Client: The target is a START-like domain-containing protein from Flavobacteriales: MIVMVKFELEYPVKSSVKVLYDSLIDSSKLTEWFCDEITLYDNGKKMEFFWEGSGQLASIVGKKDKQFIRFQWDDDEDDTYFEMRIQIDEITNDVALLITDFAEEDEVEESKMLWDNQIRDLFITLGA

The starting nanobody, numbered sequentially along its chain, is: EVQLVESGGGLVQAGGSLRLSCVASGIISYDGAYAWYRQPPGNERDWVATINARKKRYADSVKGRFTVSRDNAKNTLYLQMNSLEPEDTATYYCWDYRNGIWGQGTLVTVSS

Predicted starting complex, target first:
């Protein structure tokens, strides 16, 4: 029995909410930081993400404009997901990108390192 | 130039387990894609498993018995093989999608 552990990451970002959100939902933007190529299915409700020609299909299971997008891998038989959410501090108007993801217990630290590297690439493309 | 070296093969009885390793002379990319293939005697190479940045995939014949993993700090890919069957007898190869290179292989023999 494989145990999946939920984890969250927070990344302060200097970007407008619109520009940041576009980079999370637009397939042409996602290929600048998240993966190499994307194929869209089901009128854009599914995305197949490719890394070096190895593809993995995911469904968009939730989104709200300028707030978040949530994906679930189609070959998973559990209720895990990954989510990218924009948080705005009510007082300072500081913007943060919140990541929620799941990994096997012994892979959580490697998964966090992957997110760290990918988000660094995202921020470079944003000029943040 | 990147090289891949497999190890961990050997002779094992049916129902047994083995853990194969594939050590890269270069860097195993944290966002890269790598695979295990196997070549049964006298046959073509068959895909076994793939690991990419986010997910793992397996051939139907090994699902639930084999697990692919990586340790980026050690530049090593692993294939954990459980509940081995004589049909798993093959030379096992790792493959690097980015560089398009194969390792030299490690022989696994499963006896009944």
């Amino acid at each position: 029995m494989i145990v999946m552990v939920k984890f969250e990451l927070e990344y302060p970002v200097k970007s407008s909410v619109k520009v940041l959100y576009d980079s999370l939902i637009d397939s042409s933007k996602l290929t600048e930081w998240f993966c190499d190529e994307i194929t869209l299915y089901d009128n854009g409700k599914k995305m197949e993400f490719f890394w070096e020609g190895s593809g993995q299909l995911a469904s968009i299971v939730g989104k709200k404009d300028k707030q978040f997008i949530r994906f679930q891998w189609d070959d998973d038989e559990d209720d895990t997901y990954f989510e990218m959410r924009i948080q705005i501090d009510e007082i300072t108007n500081d913007v943060a990108l919140l990541i929620t993801d799941f990994a096997e217990e012994d892979e959580v630290e490697e998964s966090k390192m992957l997110w760290d590297n990918q988000i660094r690439d995202l921020f470079i493309t944003l000029g943040a | 130039e990147v090289q891949l070296v497999e190890s961990g093969g050997g002779l094992v009885q049916a129902g047994g387990s083995l853990r194969l390793s594939c050590v890269a002379s270069g860097i195993i990319s944290y966002d890269g894609a790598y695979a295990w293939y196997r070549q049964p005697p006298g046959n073509e190479r068959d895909w076994v498993a793939t690991i990419n940045a986010r997910k793992k995939r397996y051939a139907d014949s090994v699902k639930g018995r084999f697990t692919v993993s990586r340790d980026n700090a050690k530049n090593t890919l692993y294939l954990q093989m459980n509940s081995l069957e004589p049909e798993d007898t093959a030379t096992y190869y790792c493959w690097d999608y980015r560089n398009g290179i194969w390792g030299q292989g490690t022989l696994v023999t499963v006896s009944s």

Consultant: All structures and binding effects here are computed predictions, not measurements.

Client: The first step changes the binder's R to H at position 54 and R to N at 57, in CDR2, and Y to A at 97, in CDR3. R54 lies against target W51, W73, L114 and W115, salt-bridges D101 and hydrogen-bonds Q118. R57 grazes target S54, G55 and Q56, and Y97 rests on E52 and S54. Would this variant bind better or worse?

Consultant: Better, by prediction, so it becomes the parent, the design that further changes build on. H54 loses the salt bridge but keeps the other contacts and adds target F34. N57 hydrogen-bonds target Q56, while A97 only brushes E52. A compact ring may suit that aromatic pocket, though no change can be credited separately.

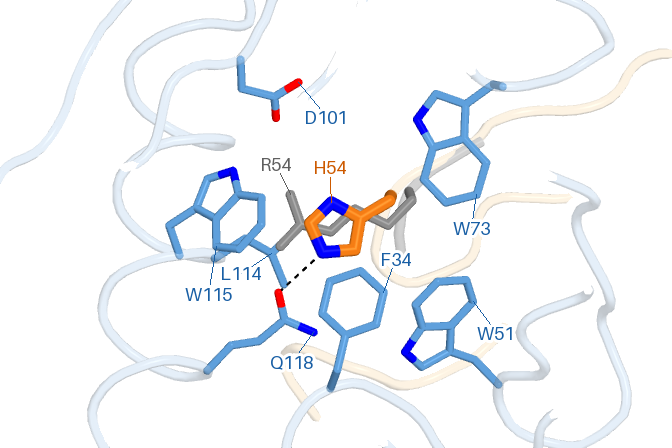
R to H at position 54 among target F34, W51, W73 and W115, with the old side chain gray, the new orange and target residues blue. The close-ups each come from a single predicted structure, whose polar contacts are dashed; the text counts only contacts that most of the models share.

Client: Binder K55 lies along target Q56 and W73 and salt-bridges D75 and D76. Good or bad for binding: K to S at position 55?

Consultant: Neither, as modelled, so the parent stays. S55 hydrogen-bonds target Q56, and binder N72 picks up target E110. Either these compensate, or the lost salt bridges contribute little.

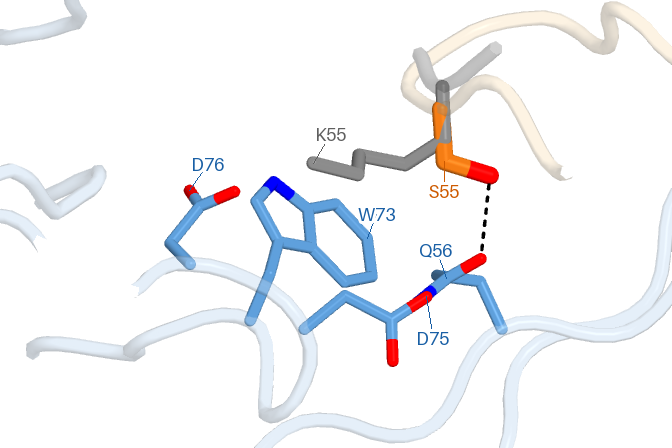
K to S at position 55, near target Q56, W73, D75 and D76.

Client: Binder N52, in CDR2, touches target W51 and hydrogen-bonds S54. Gain, loss or no change from N to Y at position 52?

Consultant: A predicted loss. Y52 reaches target Q56 but gives up W51 and the bond to S54. A small amide probably fits this strand surface more closely.

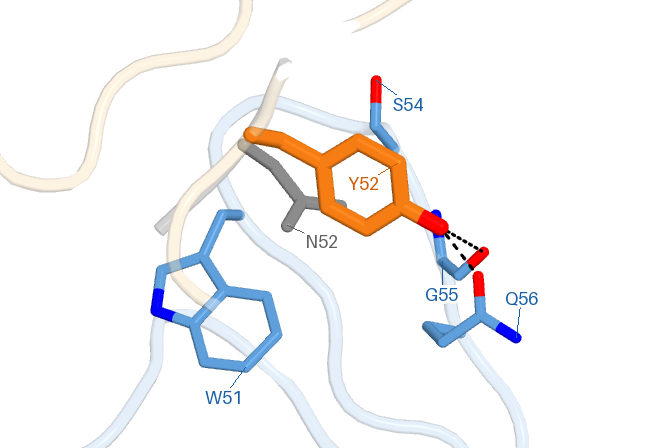
N to Y at position 52, beside target W51, S54 and Q56.

Client: I only have budget for improvements. Do Y to H at position 30, G to E at 32 and A to S at 53 qualify? In CDR1, Y30 leans on target helix residues L114 and N117, and G32 skims E52. A53 touches target W51 and L114.

Consultant: They don't; predicted binding drops sharply, with no reliable placement on the target. An acid near target E52 and a hydroxyl on a hydrophobic patch are both plausible causes.

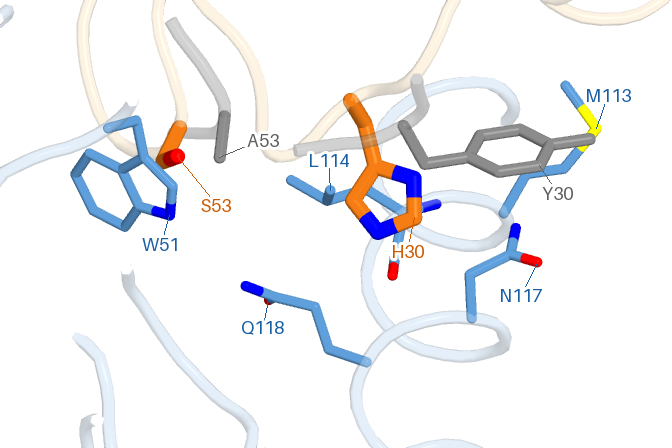
Y to H at position 30 and A to S at 53, overlaid on the parent's pose near target W51, L114 and N117.

Client: How is the bound state affected by Y to A at position 30, G to D at 32 and R to K at 98? Y30 and G32 sit as before, and R98, in CDR3, salt-bridges target E52.

Consultant: It is predicted to be strongly destabilised, leaving no trustworthy pose. Again the tyrosine goes and an acid arrives near target E52, so I can't separate those explanations.

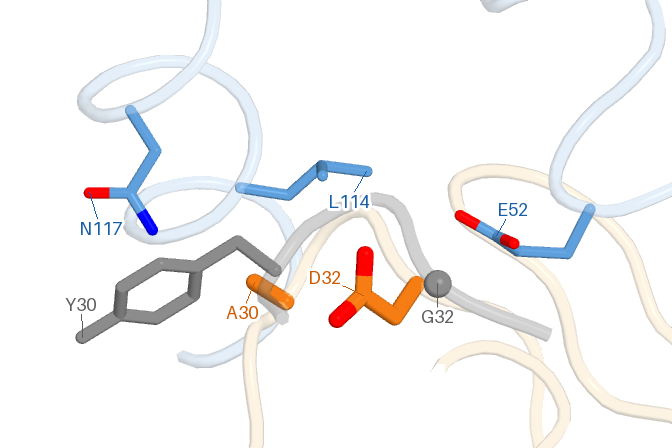
Y to A at position 30 and G to D at 32, with target E52, L114 and N117.

Client: Binder A33, in CDR1, hydrogen-bonds target E52 through its backbone. Would A to T at position 33 bind better or worse than the parent?

Consultant: Better in the prediction, and it is carried forward. T33 keeps that bond and adds hydrogen bonds to the target's E52 side chain and W51 backbone. A small hydroxyl-bearing residue seems well matched to these nearby acceptors.

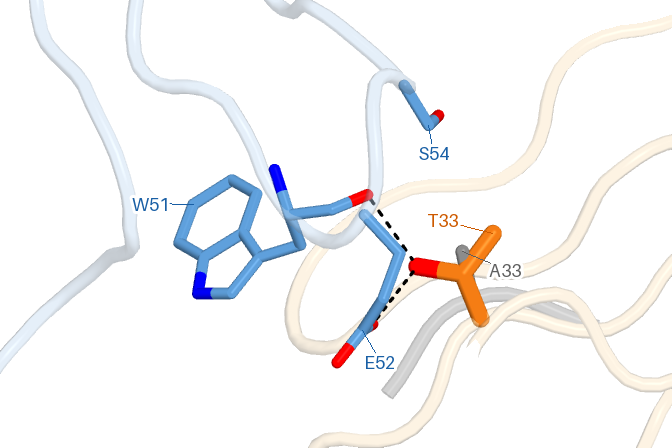
A to T at position 33, beside target W51, E52 and S54.

Client: Good or bad: D to Q at position 31, T to V at 33, A to D at 53 and K to G at 55? D31 grazes target W51, E52 and L114. T33 bonds to target W51 and E52, A53 touches W51 and L114, and K55 pairs with D75 and D76.

Consultant: Very bad, as computed; no dependable complex emerges. Valine lacks threonine's hydroxyl, and D53 would press a charge against hydrophobic residues. Either could be responsible.

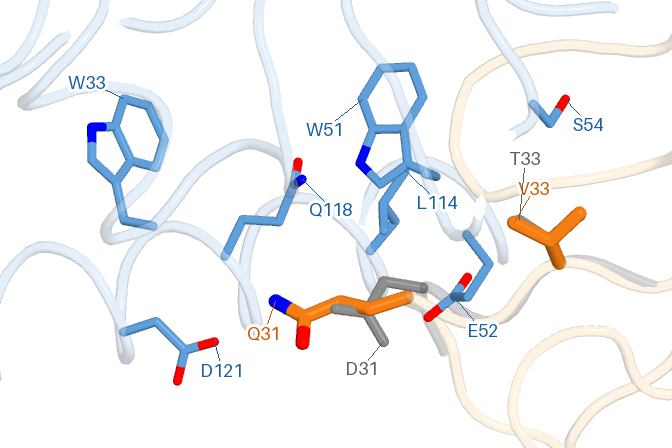
T to V at position 33 and D to Q at 31, overlaid on the parent's pose near target W51, E52 and L114.

Client: Gain, loss or no change from D to K at position 31, K to G at 55 and R to K at 98? D31 has only those glancing contacts, while K55 and R98 salt-bridge the target's acidic loops.

Consultant: A predicted gain, giving a new parent. K31 salt-bridges target D121, touches Q118 and hydrogen-bonds the W33 backbone. G55 and K98 make no salt bridges, and binder T33 loses its side-chain bond to target E52. Reversing the charge at 31 plausibly suits this acidic target, but it isn't tested alone.

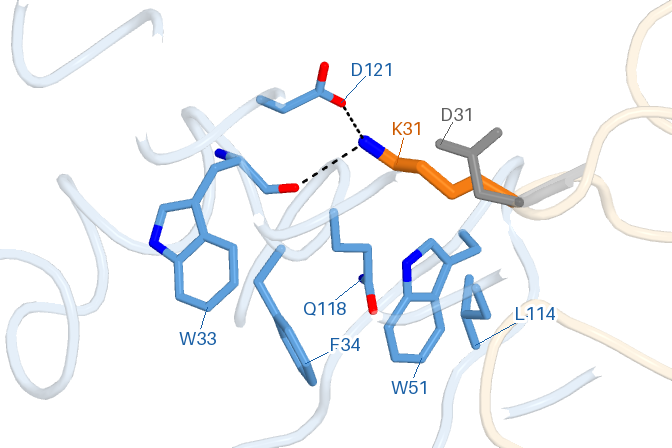
D to K at position 31, near target W33, Q118 and D121.

Client: Binder T50, in CDR2, just brushes target S54. Does T to I at position 50 earn a place in my budget?

Consultant: It doesn't; expected binding falls steeply. I50 makes no lasting contact, the binder shifts, and K31 loses target W33 and Q118. The direct contacts don't explain so large an effect; threonine may help position the binding loops.

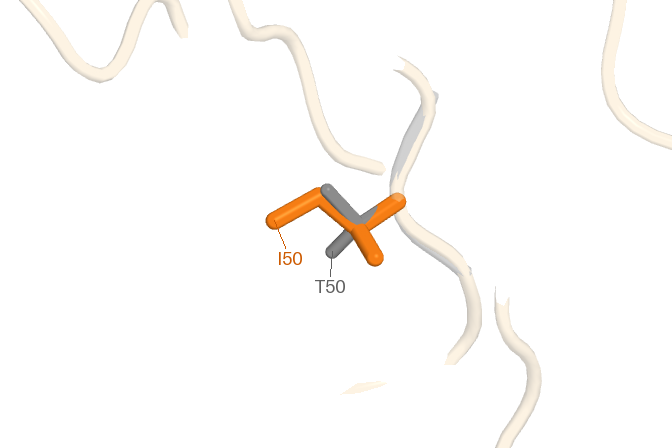
T to I at position 50, with the parent overlaid on the new pose and no target residue close enough to draw.

Client: What happens to the bound state with G to S at position 32, T to K at 50 and N to R at 57? G32 skims target E52, T50 skims S54, and N57 hydrogen-bonds Q56.

Consultant: It is greatly destabilised in the prediction, and the placement becomes uncertain. K50 is a suspect, given that position's sensitivity, whereas R57 is accommodated in the starting design.

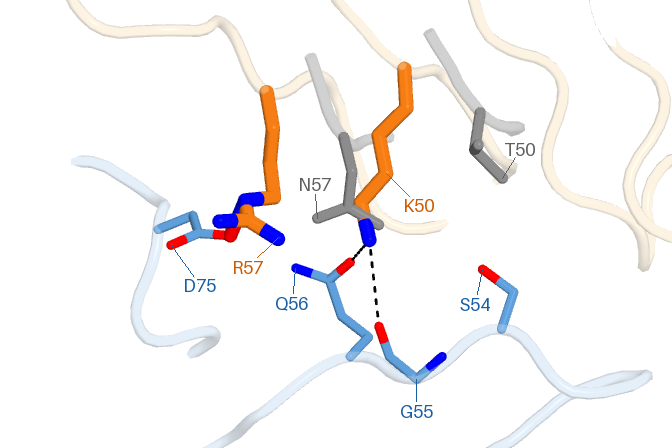
N to R at position 57 and T to K at 50, near target S54, Q56 and D75.

Client: Better or worse than the parent: Y to F at position 30, N to G at 57 and K to E at 98? Y30 now rests on target M113 and N117, N57 bonds to Q56, and K98 touches E52.

Consultant: Far worse, by prediction, with no convincing pose. E98 could repel target E52, though the tyrosine hydroxyl and the asparagine amide disappear too.

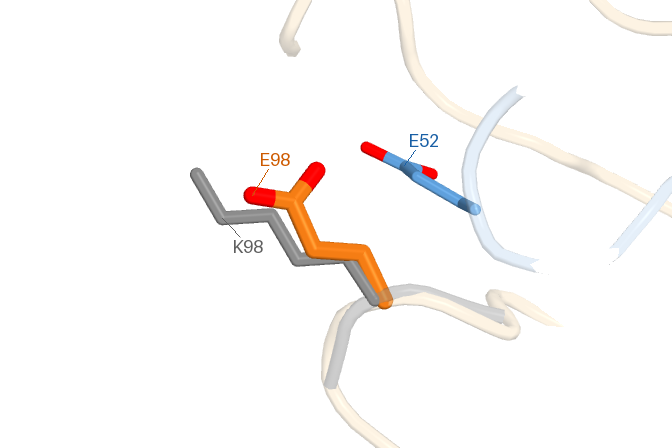
K to E at position 98, overlaid on the parent's pose beside target E52.

Client: Good or bad: S to D at position 29, G to A at 32, Y to F at 34 and A to I at 53? S29 and Y34 have no stable target contact, G32 skims target E52, and A53 touches W51 and L114.

Consultant: Good, as modelled, and this becomes the parent. I53 keeps both contacts and reaches target Q118, while binder Y30 now hydrogen-bonds the target backbone at N117 and Q118. A32 and F34 add no contacts, D29 sits near the like-charged target E52, and K31 loses W33 and Q118. Fuller hydrophobic packing at 53 may outweigh those costs, but the credit belongs to the set.

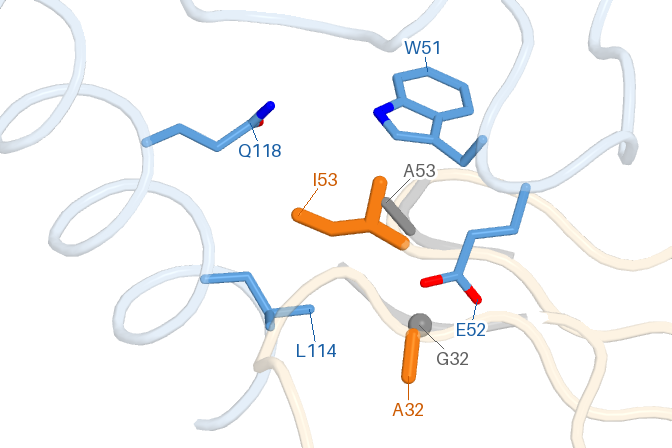
A to I at position 53 and G to A at 32, with target W51, E52, L114 and Q118.

Client: Gain, loss or no change from Y to W at position 30, G to D at 55 and A to G at 97? Y30 hydrogen-bonds target N117, Q118 and D121; G55 grazes Q56, and A97 grazes E52.

Consultant: A large predicted loss, without a credible complex. Tryptophan probably can't reproduce tyrosine's bonds to the helix, and D55 may be repelled by target D75 and D76.

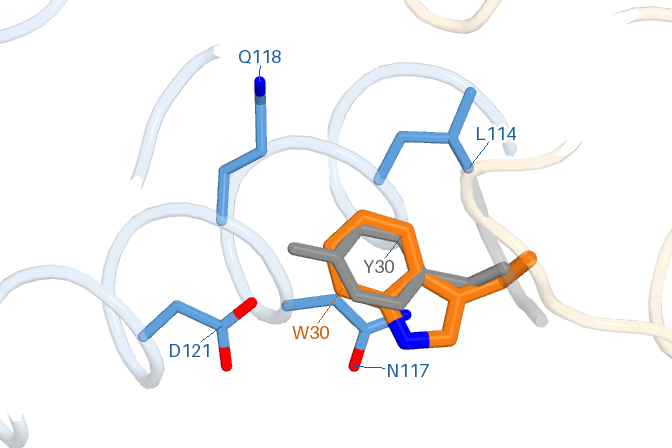
Y to W at position 30, near target N117, Q118 and D121.

Client: Do I to P at position 53, H to R at 54 and G to K at 55 qualify for my budget? I53 contacts target W51, L114 and Q118, H54 occupies the aromatic pocket, and G55 grazes Q56.

Consultant: They don't; computed binding is much weaker. R54 and K55 restore salt bridges to target D101, D75 and D76, but R54 loses F34 and P53 loses Q118. Proline may also distort the loop. Close packing seems to matter more here than added charge pairs.

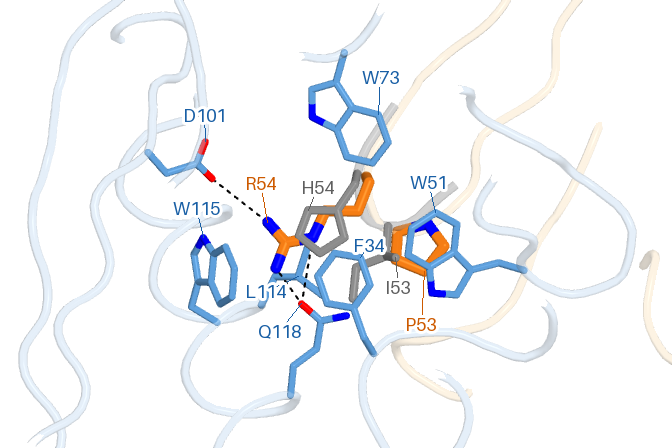
H to R at position 54 and I to P at 53, among target F34, W51, D101 and Q118.

Client: Binder N52 touches target W51 and hydrogen-bonds S54 and Q56. How would you characterise the impact of N to D at position 52 on the bound state?

Consultant: It is predicted to be severely destabilised. D52 keeps those contacts, but binder H54 loses target F34 and W115, and N57 loses its bond to Q56. A negative charge against this acidic target probably unsettles the loop, even with the shape preserved.

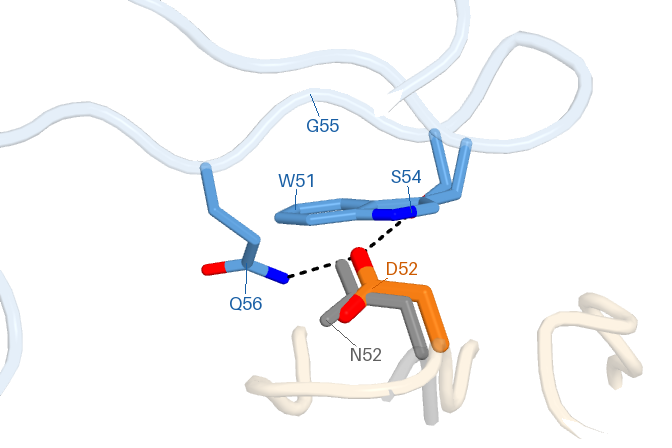
N to D at position 52, beside target W51, S54 and Q56.

Client: Would Y to L at position 30, N to D at 52 and N to Y at 57 bind better or worse? Y30 bonds to the target helix, N52 to target S54 and Q56, and N57 to Q56.

Consultant: Much worse in the prediction, and no pose is well supported. D52 is already costly alone, so this says little about the other changes.

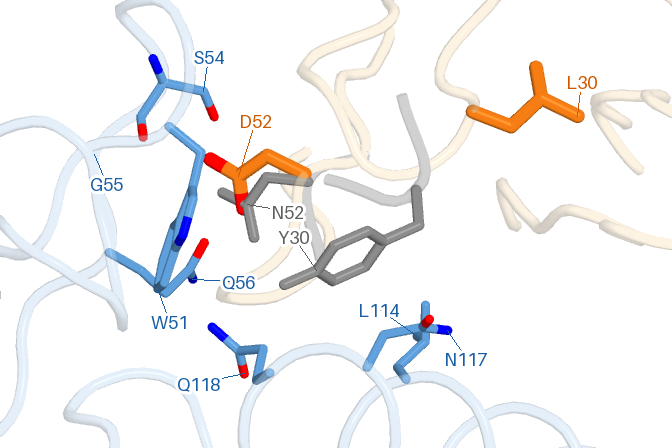
Y to L at position 30 and N to D at 52, overlaid on the parent's pose near target S54, Q56 and N117.

Client: Binder T33 hydrogen-bonds target W51 and E52 and touches S54. Good or bad: T to W at position 33?

Consultant: Very bad, as modelled; the binder finds no reliable seat. Alanine and threonine both fit here, so the indole is probably too bulky.

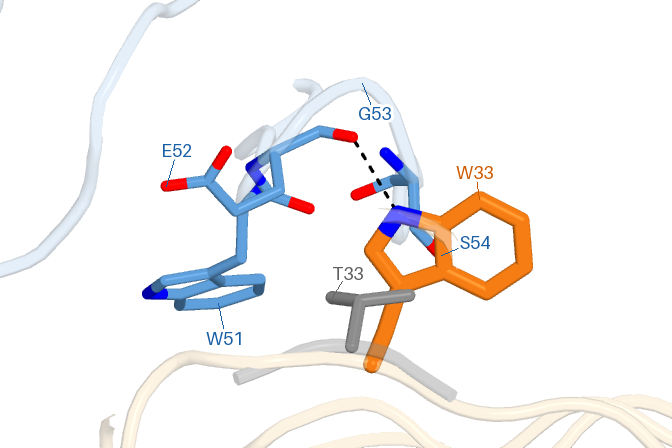
T to W at position 33, against target W51, E52, G53 and S54.

Client: Gain, loss or no change from T to S at position 33, K to T at 56 and N to S at 57? T33 sits as before, K56 salt-bridges target E107, and N57 bonds to Q56.

Consultant: A heavy predicted loss, with the pose unresolved. Serine keeps a hydroxyl at 33, so losing the neighbouring CDR2 interactions may matter more, though that is inference.

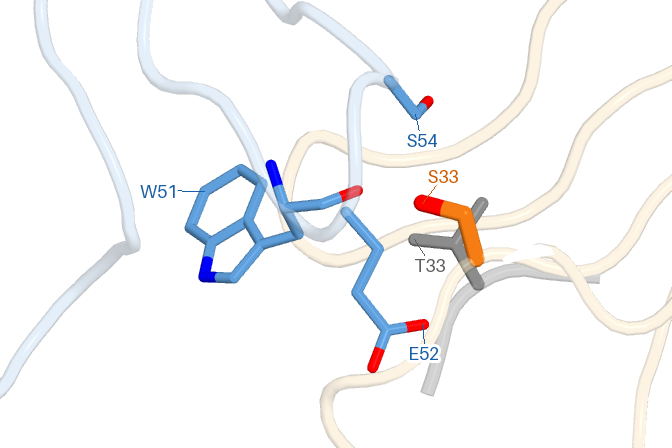
T to S at position 33, overlaid on the parent's pose near target W51, E52 and S54.

Client: Which design is best overall?

Consultant: The parent from step twelve, which also carries the changes from steps one, six and eight. It is predicted to bind far better than the start, with a confidently modelled interface: EVQLVESGGGLVQAGGSLRLSCVASGIIDYKATFAWYRQPPGNERDWVATINIHGKNYADSVKGRFTVSRDNAKNTLYLQMNSLEPEDTATYYCWDAKNGIWGQGTLVTVSS

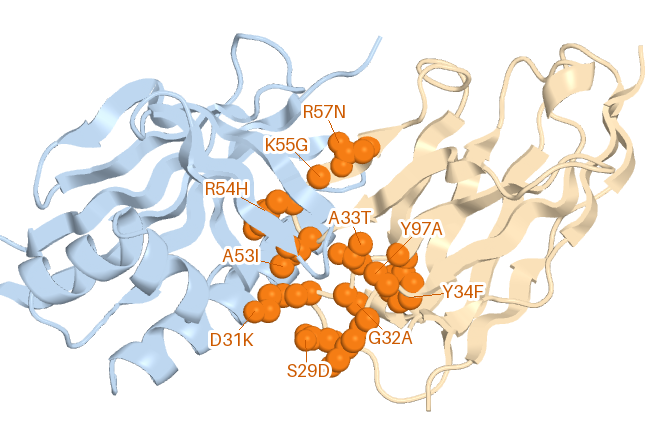
The whole final complex, with the target pale blue, the binder pale orange and side chains that differ from the start as orange spheres.

Client: What does this target want from a binder?

Consultant: The predictions favor a snug CDR2: histidine at 54 among target F34, W51, W73 and W115, and a hydrophobic side chain at 53 against W51 and L114, although both arrive in combined steps. They favor small, neutral hydrogen-bonding residues along target W51 to Q56, most clearly T33 and N52, with N57 alongside.

Binder Y30 holds the target helix from N117 to D121. Every variant replacing it fares far worse in the predictions, but always with other changes present. Binder K56 supplies a salt bridge to target E107, whereas those from positions 55 and 98 appear dispensable.

The predictions argue against bulk at binder positions 33 and 52, an acid at 52, and replacing T50 despite its slight contact. Less certainly, they disfavor acids at 32, 53, 55 and 98.